Engineer: The only tryptophan in this site sits on a strand, near a tyrosine and a helix bearing phenylalanines and charges. The target is the ribonuclease P protein component from unclassified Elusimicrobiota, and the binder is a nanobody, both numbered sequentially.

Target: MKKFSFPGSARLRGRKIFEFVFDKGTKVSTRDLVMWFCLPGSETAADTRPASRGSGGRTAEMGLVVSKKTGGAVRRNRLKRLMREAFRLSKAALTDGTRIIVYPKAGCGIKNLSDARNAMNAVWARAKIKKC

Starting nanobody: QVQLVESGGGLVQAGDSLRLSCAASGRTSGILAMGWFRQAPGKERERVASINSVEDTTDYADSVKGRFTISRDNAKRTLYLQMNTLKPEDTAVYYCAAKTFLGDLYWGQGTQVTVSS

Predicted complex (target, then binder):
Amino acid sequence: MKKFSFPGSARLRGRKIFEFVFDKGTKVSTRDLVMWFCLPGSETAADTRPASRGSGGRTAEMGLVVSKKTGGAVRRNRLKRLMREAFRLSKAALTDGTRIIVYPKAGCGIKNLSDARNAMNAVWARAKIKKC
Amino acid sequence: QVQLVESGGGLVQAGDSLRLSCAASGRTSGILAMGWFRQAPGKERERVASINSVEDTTDYADSVKGRFTISRDNAKRTLYLQMNTLKPEDTAVYYCAAKTFLGDLYWGQGTQVTVSS
């Protein structure tokens, strides 16, 4: 399962947390992305990973699903890298403890890091999940 | 944790139509894709049709293109296979399958379709 190869505190972890986001989360769609999300406090304590190091709150976490319909292996692997890097650079804008699952649409126009960050910002704005 | 139950199989004549249904229950919100597979006696199970649950994009085996249509009803959590212009070669047990975002694969029990000439 290559979609879990993104290591570190930014990666959405655990089958139960993944299933919780799909089951209880909110689905939002934009031109390039479909996203499911849960705000902090919507999970049971038993499903919670330890808080991230630092200021005492967990940073946002992302699961990433790239469909084979998006393109060949080279295209899909590049898209995975771009989306993960875009999230790493931008996740501080999300409320700590937010969990998202992101699905780039088959026809998405994401070609570079700027495109990936713009696409994420657009779906995050539609979902209204950025810090106030 | 997904349960799939097929229905709608039976005995029909060549040229007839038949509609298969697959009711999904359990944790269905994490399903990425669903599909229909079939297995004739002594043969390997083969993919007939699939649908991506996120974008509703479909894919068909060449042997059924133009004759079969896969569709779903999210509210009823049901997958359909409309089979038109049935041929004796379509005789098989038809299975519903679901694949989750985590890669888990679930199967139904199967429903027999028999097409007589």
């Amino acid at each position: 399962m290559k979609k879990f190869s993104f290591p570190g505190s930014a990666r959405l972890r655990g089958r139960k947390i993944f299933e919780f986001v799909f089951d209880k989360g909110t689905k939002v769609s934009t031109r390039d992305l479909v996203m499911w999300f849960c705000l902090p406090g919507s999970e049971t304590a038993a499903d919670t990973r330890p808080a991230s190091r630092g200021s005492g709150g967990r940073t946002a976490e992302m699961g990433l699903v790239v469909s084979k319909k998006t393109g060949g292996a080279v295209r899909r692997n590049r898209l995975k890298r771009l989306m993960r890097e875009a999230f790493r650079l931008s996740k501080a804008a999300l409320t700590d403890g937010t969990r998202i699952i992101v699905y780039p649409k088959a026809g998405c126009g994401i070609k570079n890091l700027s495109d990936a960050r713009n696409a994420m910002n657009a779906v995050w704005a539609r979902a209204k999940i950025k810090k106030c | 944790q997904v349960q799939l139950v097929e229905s709608g199989g039976g005995l029909v004549q060549a040229g007839d139509s038949l509609r298969l249904s697959c009711a999904a229950s359990g944790r269905t919100s994490g399903i990425l894709a669903m599909g229909w597979f079939r297995q004739a006696p002594g043969k390997e199970r083969e993919r007939v049709a699939s649908i991506n649950s996120v974008e509703d994009t479909t894919d068909y085996a060449d042997s059924v293109k133009g004759r079969f249509t896969i569709s779903r009803d999210n509210a009823k959590r049901t997958l359909y296979l409309q089979m038109n212009t049935l041929k004796p070669e379509d005789t098989a047990v038809y299975y519903c399958a679901a694949k989750t975002f985590l890669g888990d694969l679930y199967w139904g029990q199967g429903t027999q379709v028999t097409v007589s000439s």

How do they meet?

Analyst: All structures and outcomes here are computed rather than measured, with each change judged from a predicted interface. The binder's CDR2 lies against the target's Val34, Trp36 and Tyr103. CDR3 covers the target's Phe18 and Phe22, while binder residues Arg27 and Asp104 form salt bridges to that same helix.

Engineer: What do p.Gly30Phe in CDR1 and p.Leu102Tyr in CDR3 do?

Analyst: The pair is predicted to be deleterious. The binder's Gly30 only grazes the target's Phe22, whereas the new ring lies against Glu19, an acid poorly matched to it. Binder Tyr102 keeps leucine's contact with the target's Arg15 but loses Phe18. Either change could be responsible.

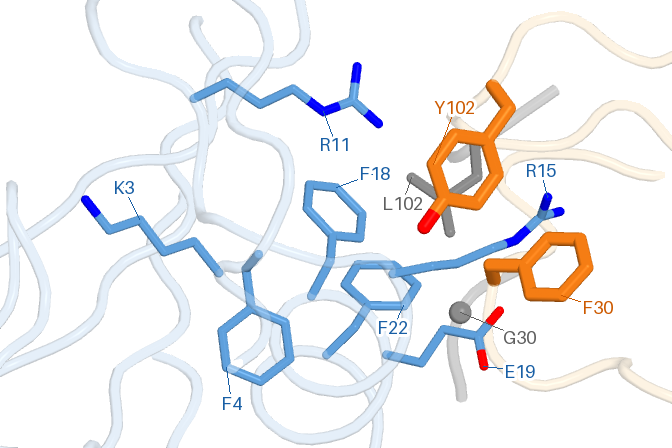
The substitutions p.Leu102Tyr and p.Gly30Phe near target Arg15, Phe18, Glu19 and Phe22, with old side chains gray, new ones orange and target residues blue. Throughout, dashed lines are the polar contacts of just the one model drawn; some don't hold up in repeat predictions, and the text doesn't count them.

Engineer: What about p.Val54Gln with p.Gly103Lys?

Analyst: Predicted binding is essentially unchanged, so the start remains the running best. In CDR2, glutamine keeps the target's Trp36 but trades Val34 and Tyr103 for a hydrogen bond to its Lys27, perhaps an even exchange. Binder position 103 makes no lasting contact either way.

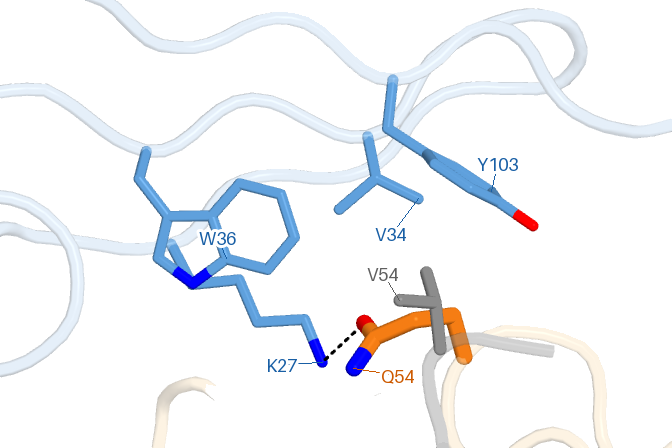
The p.Val54Gln site with target Lys27, Val34, Trp36 and Tyr103.

Engineer: And p.Gly30Ser with p.Thr58Pro?

Analyst: This variant ranks lower. Serine, like glycine, just brushes the target's Phe22, and proline loses threonine's faint touch on the target's Lys69. The pose shifts, possibly because proline constrains CDR2, but the contacts explain little.

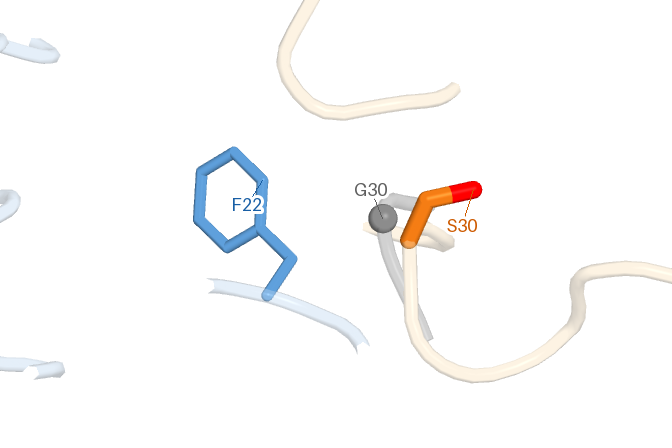
The p.Gly30Ser site beside target Phe22.

Engineer: How do p.Val54Ile, p.Glu55Phe and p.Thr58Glu fare, all in CDR2?

Analyst: They are predicted to destabilize the complex severely, and no reliable pose emerges. In the running best, binder Glu55 hydrogen-bonds to the target's Tyr103 and the backbone of Ala106, and lies along Lys105. Phenylalanine cannot make those bonds, a plausible cause, though its two companions may contribute.

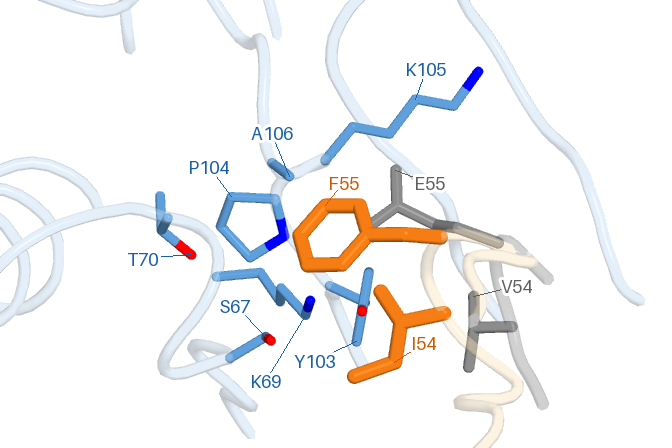
The p.Glu55Phe and p.Val54Ile variant laid onto the earlier pose, near target Tyr103, Lys105 and Ala106.

Engineer: What happens with p.Val54Thr and p.Phe101Val?

Analyst: Predicted binding is reduced. Threonine retains the target's Val34 and Tyr103 but not Trp36. In CDR3, valine keeps the target's Phe22 and Val65 and exchanges Phe18 for Trp36 and Tyr103. Despite some added packing nearby, binder Asn52 loses its hydrogen bond to that tyrosine. A more polar residue and a smaller one may fill this hydrophobic surface less well.

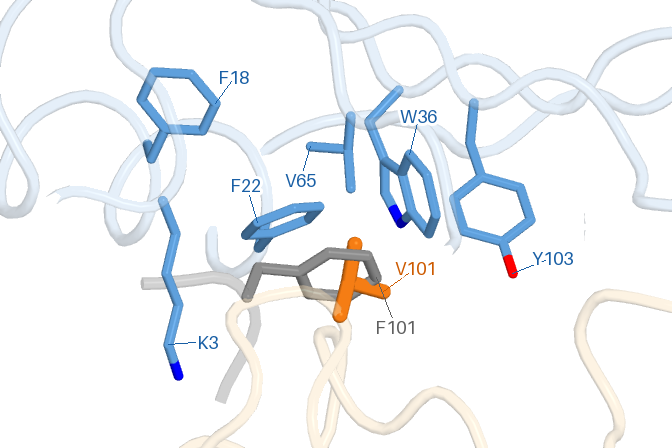
The p.Phe101Val site with target Phe18, Phe22, Trp36, Val65 and Tyr103.

Engineer: Where do p.Asn52Leu and p.Ser53Val lead?

Analyst: To a design that ranks lower. The nanobody adopts a different pose, with leucine against the target's Phe18 where asparagine had bonded to Tyr103. Binder position 53 has no stable partner before or after. The rearrangement makes it hard to blame either substitution.

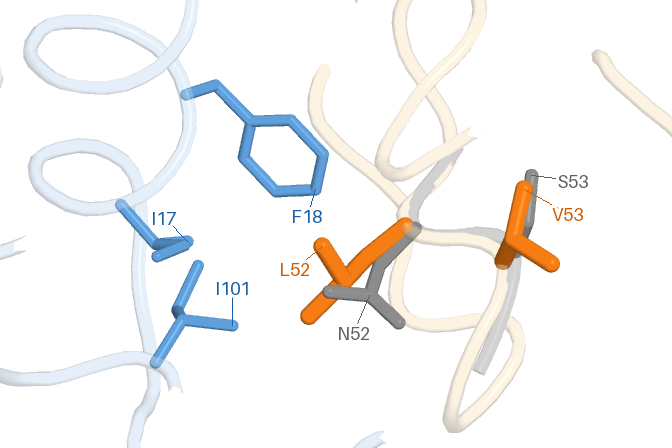
The p.Asn52Leu and p.Ser53Val sites, with the old binder laid onto the new pose, near target Ile17, Phe18 and Ile101.

Engineer: What of p.Leu32Gln with p.Phe101Met?

Analyst: The pair is predicted to be beneficial and becomes the running best. Flexible methionine keeps the target's Phe22 and swaps Phe18 and Val65 for Trp36 and Tyr103, so it may settle well among the rings. In CDR1, glutamine skims the target's Tyr103, as leucine did, and also Ser67. Their shares of the gain cannot be separated.

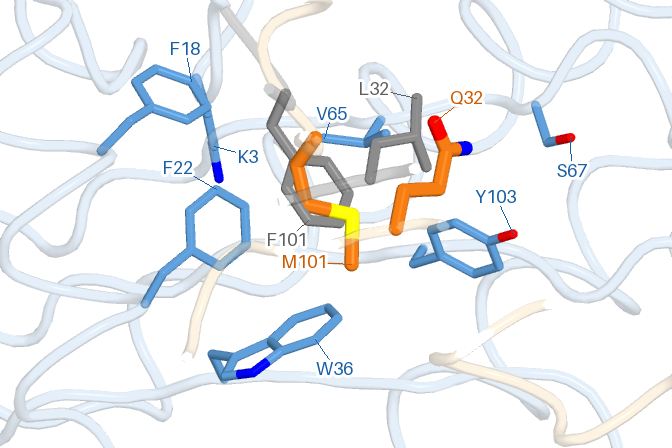
The p.Phe101Met and p.Leu32Gln sites with target Phe22, Trp36, Ser67 and Tyr103.

Engineer: From there, what do p.Asn52Leu and p.Met101Phe do?

Analyst: They are predicted to destabilize the complex. Phenylalanine touches the same target rings as methionine, while leucine gives up the bond to the target's Tyr103 and rests on Lys69. Binder Ser29 also loses its hydrogen bond to the target's Asp23, and binder Glu55 its packing against Tyr103. Lost polar contacts may be the cost in this pose.

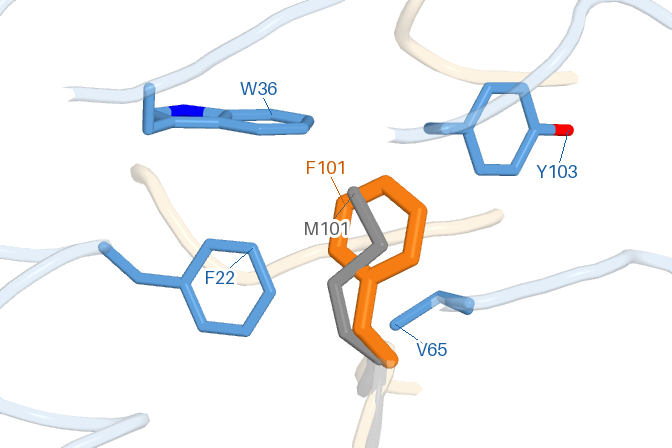
The p.Met101Phe site among target Phe22, Trp36, Val65 and Tyr103.

Engineer: And p.Arg27Leu with p.Ser29Tyr, in CDR1?

Analyst: Predicted binding is reduced. Leucine leaves the interface, losing arginine's salt bridge to the target's Glu19. Serine's hydrogen bonds at the target's Phe22 and Asp23 give way to a tyrosine bonded to Arg15 and lying on Glu19. Binder Asn52 also releases the target's Tyr103. The helix's acids probably favor a positive partner.

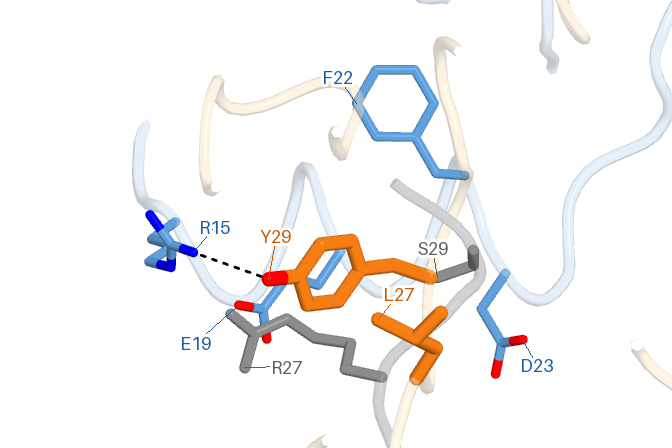
The p.Ser29Tyr and p.Arg27Leu sites, with the old binder laid onto the new pose, beside target Arg15, Glu19, Phe22 and Asp23.

Engineer: How about p.Gln32Thr, p.Glu55Phe and p.Leu102Asp?

Analyst: The combination is predicted to be strongly deleterious, with no trustworthy pose. Binder Glu55 again forfeits its hydrogen-bonding group, and aspartate puts a charge where leucine covered the target's Arg15 and Phe18. Binder Gln32 had only light contacts. Both variants carrying p.Glu55Phe lose the pose, which is suggestive, but neither isolates it.

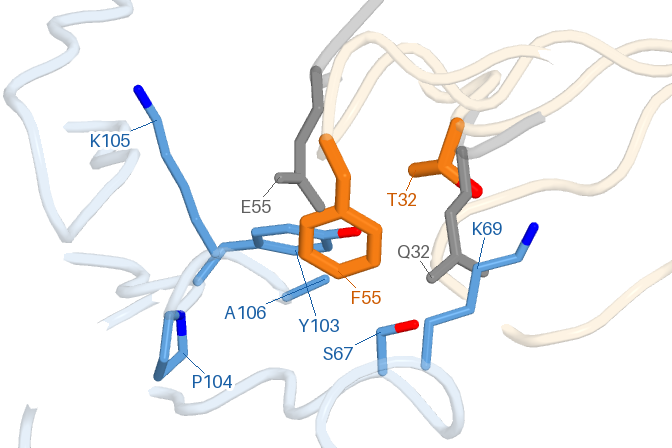
The p.Glu55Phe and p.Gln32Thr variant laid onto the earlier pose, near target Ser67, Tyr103, Lys105 and Ala106.

Engineer: What follows from p.Lys99Glu, p.Met101Phe and p.Leu102Trp in CDR3?

Analyst: Predicted binding is improved, and all three enter the running best. The pose shifts. Where lysine had no firm partner, glutamate lies against the target's Phe6 and hydrogen-bonds to its backbone. Binder Phe101 meets the target's Phe22, Val65 and Tyr103 and bonds backbone to backbone with Leu12. Tryptophan also bonds to that backbone and spreads across the target's Leu12, Arg15, Glu19 and Phe22, a broader footprint than leucine's. Together they seem to tie the target's N-terminal loop and helix into one binding surface.

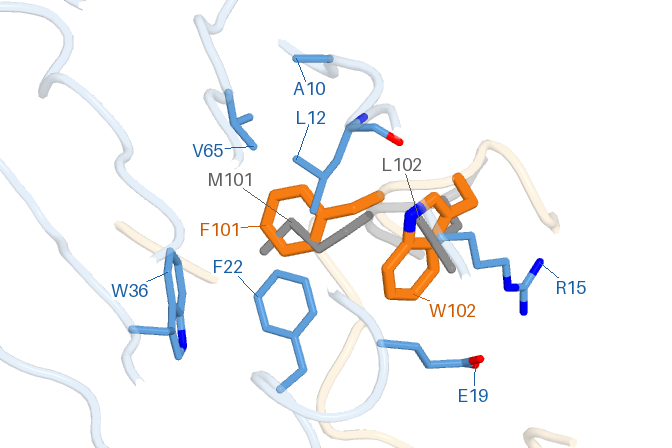
The p.Met101Phe and p.Leu102Trp sites, with the old binder laid onto the new pose, near target Leu12, Arg15, Glu19, Phe22 and Val65.

Engineer: What do p.Ser29Gly and p.Gly35Asn change?

Analyst: The design ranks lower. Glycine keeps a backbone bond to the target's Asp23 but loses serine's hold on Phe22. Binder Gly35 sat just at the target's Phe6, and asparagine makes no steady contact. As the pose shifts, binder Gln32 and Ala33 release the target's Ser9, Ala10 and Phe6, suggesting little room at position 35.

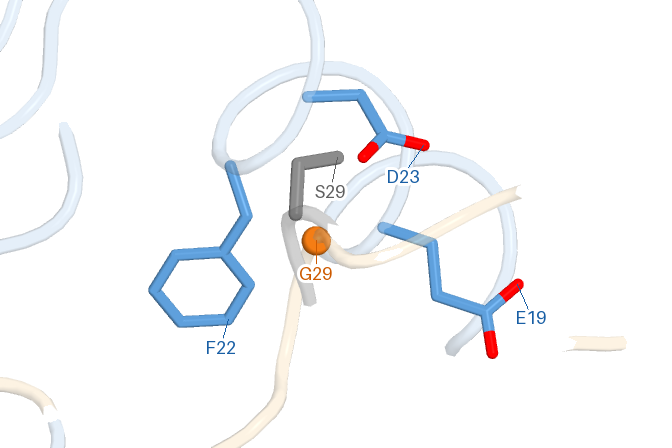
The p.Ser29Gly site with target Glu19, Phe22 and Asp23.

Engineer: And p.Arg27Trp with p.Gly35Met?

Analyst: Predicted binding is sharply reduced. Arginine's salt bridges to the target's Glu19 and Asp23 vanish, and neither new side chain finds a partner. The pose moves, and binder Gln32 and Ala33 shed the same loop contacts. That recurring loss points toward crowding at position 35, probably compounded here by the missing charge.

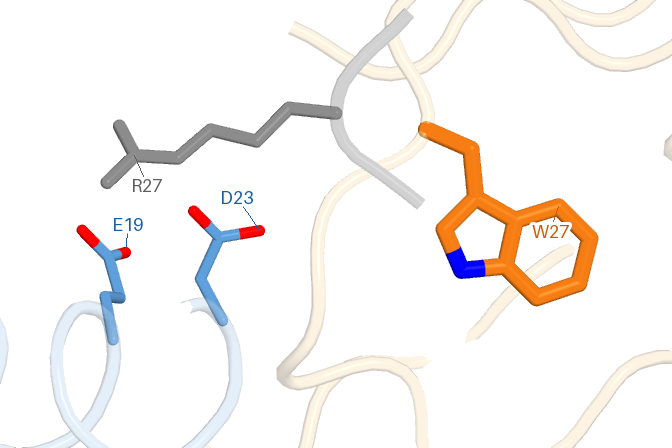
The p.Arg27Trp site beside target Glu19 and Asp23.

Engineer: What comes of p.Gly30Arg with p.Asn52Leu?

Analyst: They are predicted to stabilize the complex and are carried forward. Where glycine hardly reached the target, arginine bridges its Glu19 and Asp23, despite the like charge of Arg15 nearby. Binder Arg27 relinquishes Glu19 but keeps Asp23. Leucine exchanges the bond to the target's Tyr103 for packing against Gly8, and binder Thr57 and Asp59 engage the target's Lys69. Leucine appeared in two lower-ranking variants, so it may suit only this pose, or arginine may supply the gain.

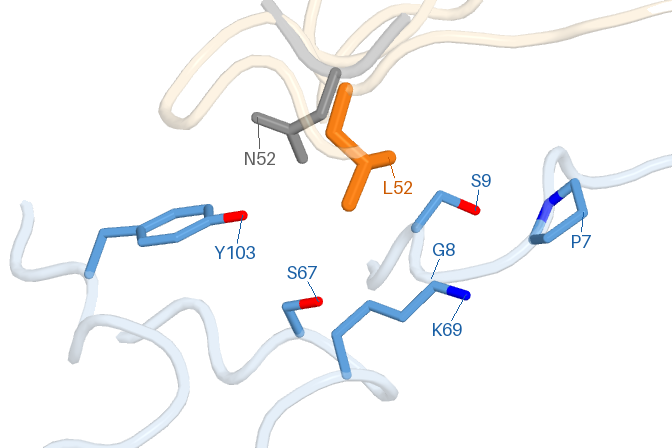
The p.Asn52Leu site with target Pro7, Gly8, Ser9, Lys69 and Tyr103.

Engineer: What about p.Gln32Phe with p.Trp102Leu?

Analyst: That variant ranks far lower. Phenylalanine lies along the target's Gly8, Ser9, Ala10 and Tyr103 but lacks glutamine's hydrogen bond to the Ala10 backbone. Leucine keeps only the target's Glu19, losing tryptophan's bond to Leu12 and its cover of Arg15, Phe18 and Phe22. This pose likely depends on those backbone bonds and the broad ring.

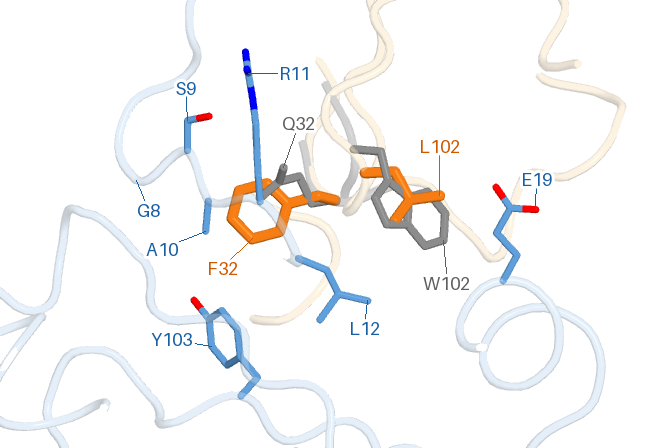
The p.Trp102Leu and p.Gln32Phe sites with target Gly8, Ser9, Ala10, Leu12 and Glu19.

Engineer: And p.Leu52Val with p.Leu105Ser?

Analyst: The pair is predicted to be deleterious. Valine still meets the target's Gly8, and serine its Phe4, which attracts other binder residues too. However, binder Asp59, Ala97 and Phe101 lose the target's Lys69, Phe6 and Tyr103, respectively. The smaller side chains may let the interface slip.

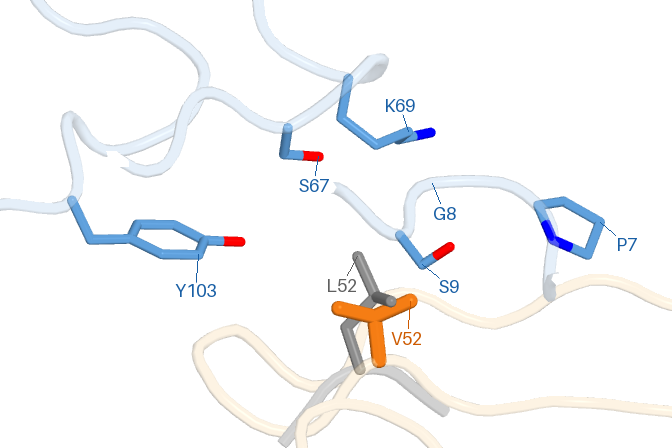
The p.Leu52Val site with target Pro7, Gly8, Ser9, Lys69 and Tyr103.

Engineer: Which design ranks best overall?

Analyst: The one carrying p.Gly30Arg, p.Leu32Gln, p.Asn52Leu, p.Lys99Glu and p.Leu102Trp, with binder Phe101 restored. It ranks far above the start, and its predicted interface is confident.

Final nanobody: QVQLVESGGGLVQAGDSLRLSCAASGRTSRIQAMGWFRQAPGKERERVASILSVEDTTDYADSVKGRFTISRDNAKRTLYLQMNTLKPEDTAVYYCAAETFWGDLYWGQGTQVTVSS

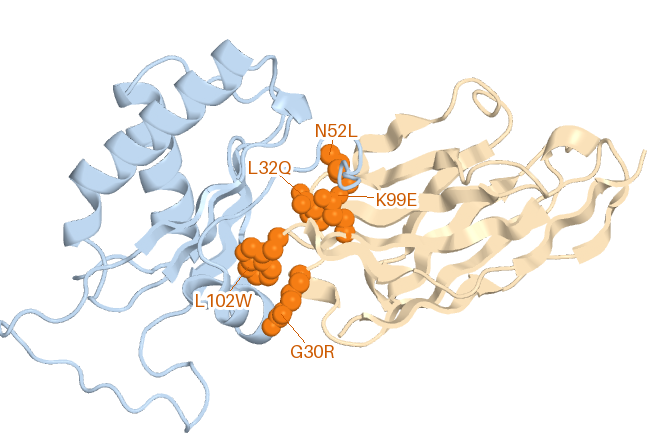
The whole final complex, with the target pale blue, the binder pale orange and side chains that differ from the start as orange spheres.

Engineer: What does this target want from a binder?

Analyst: The predictions favor hydrophobic cover for the target's aromatic patch: binder Val54 and Phe101 against Trp36 and Tyr103, and Trp102 across the helix at Phe18 and Phe22. They favor complementary charges around it, with binder Arg27 and Arg30 facing the helix's acids, Asp104 facing the target's Arg15 and Asp59 its Lys69.

Exposed target backbone appears to want hydrogen bonds, supplied by binder Gln32, Glu55, Glu99, Phe101 and Trp102. The target's Phe4 and Phe6 nestle against CDR3 and the framework's Phe37 and Arg47.

Because substitutions came in groups, the cautions are inferences: avoid enlarging binder Gly35, removing the charge at 27, placing phenylalanine at 32 or 55, or shrinking Trp102 and the leucines at 52 and 105 in this pose.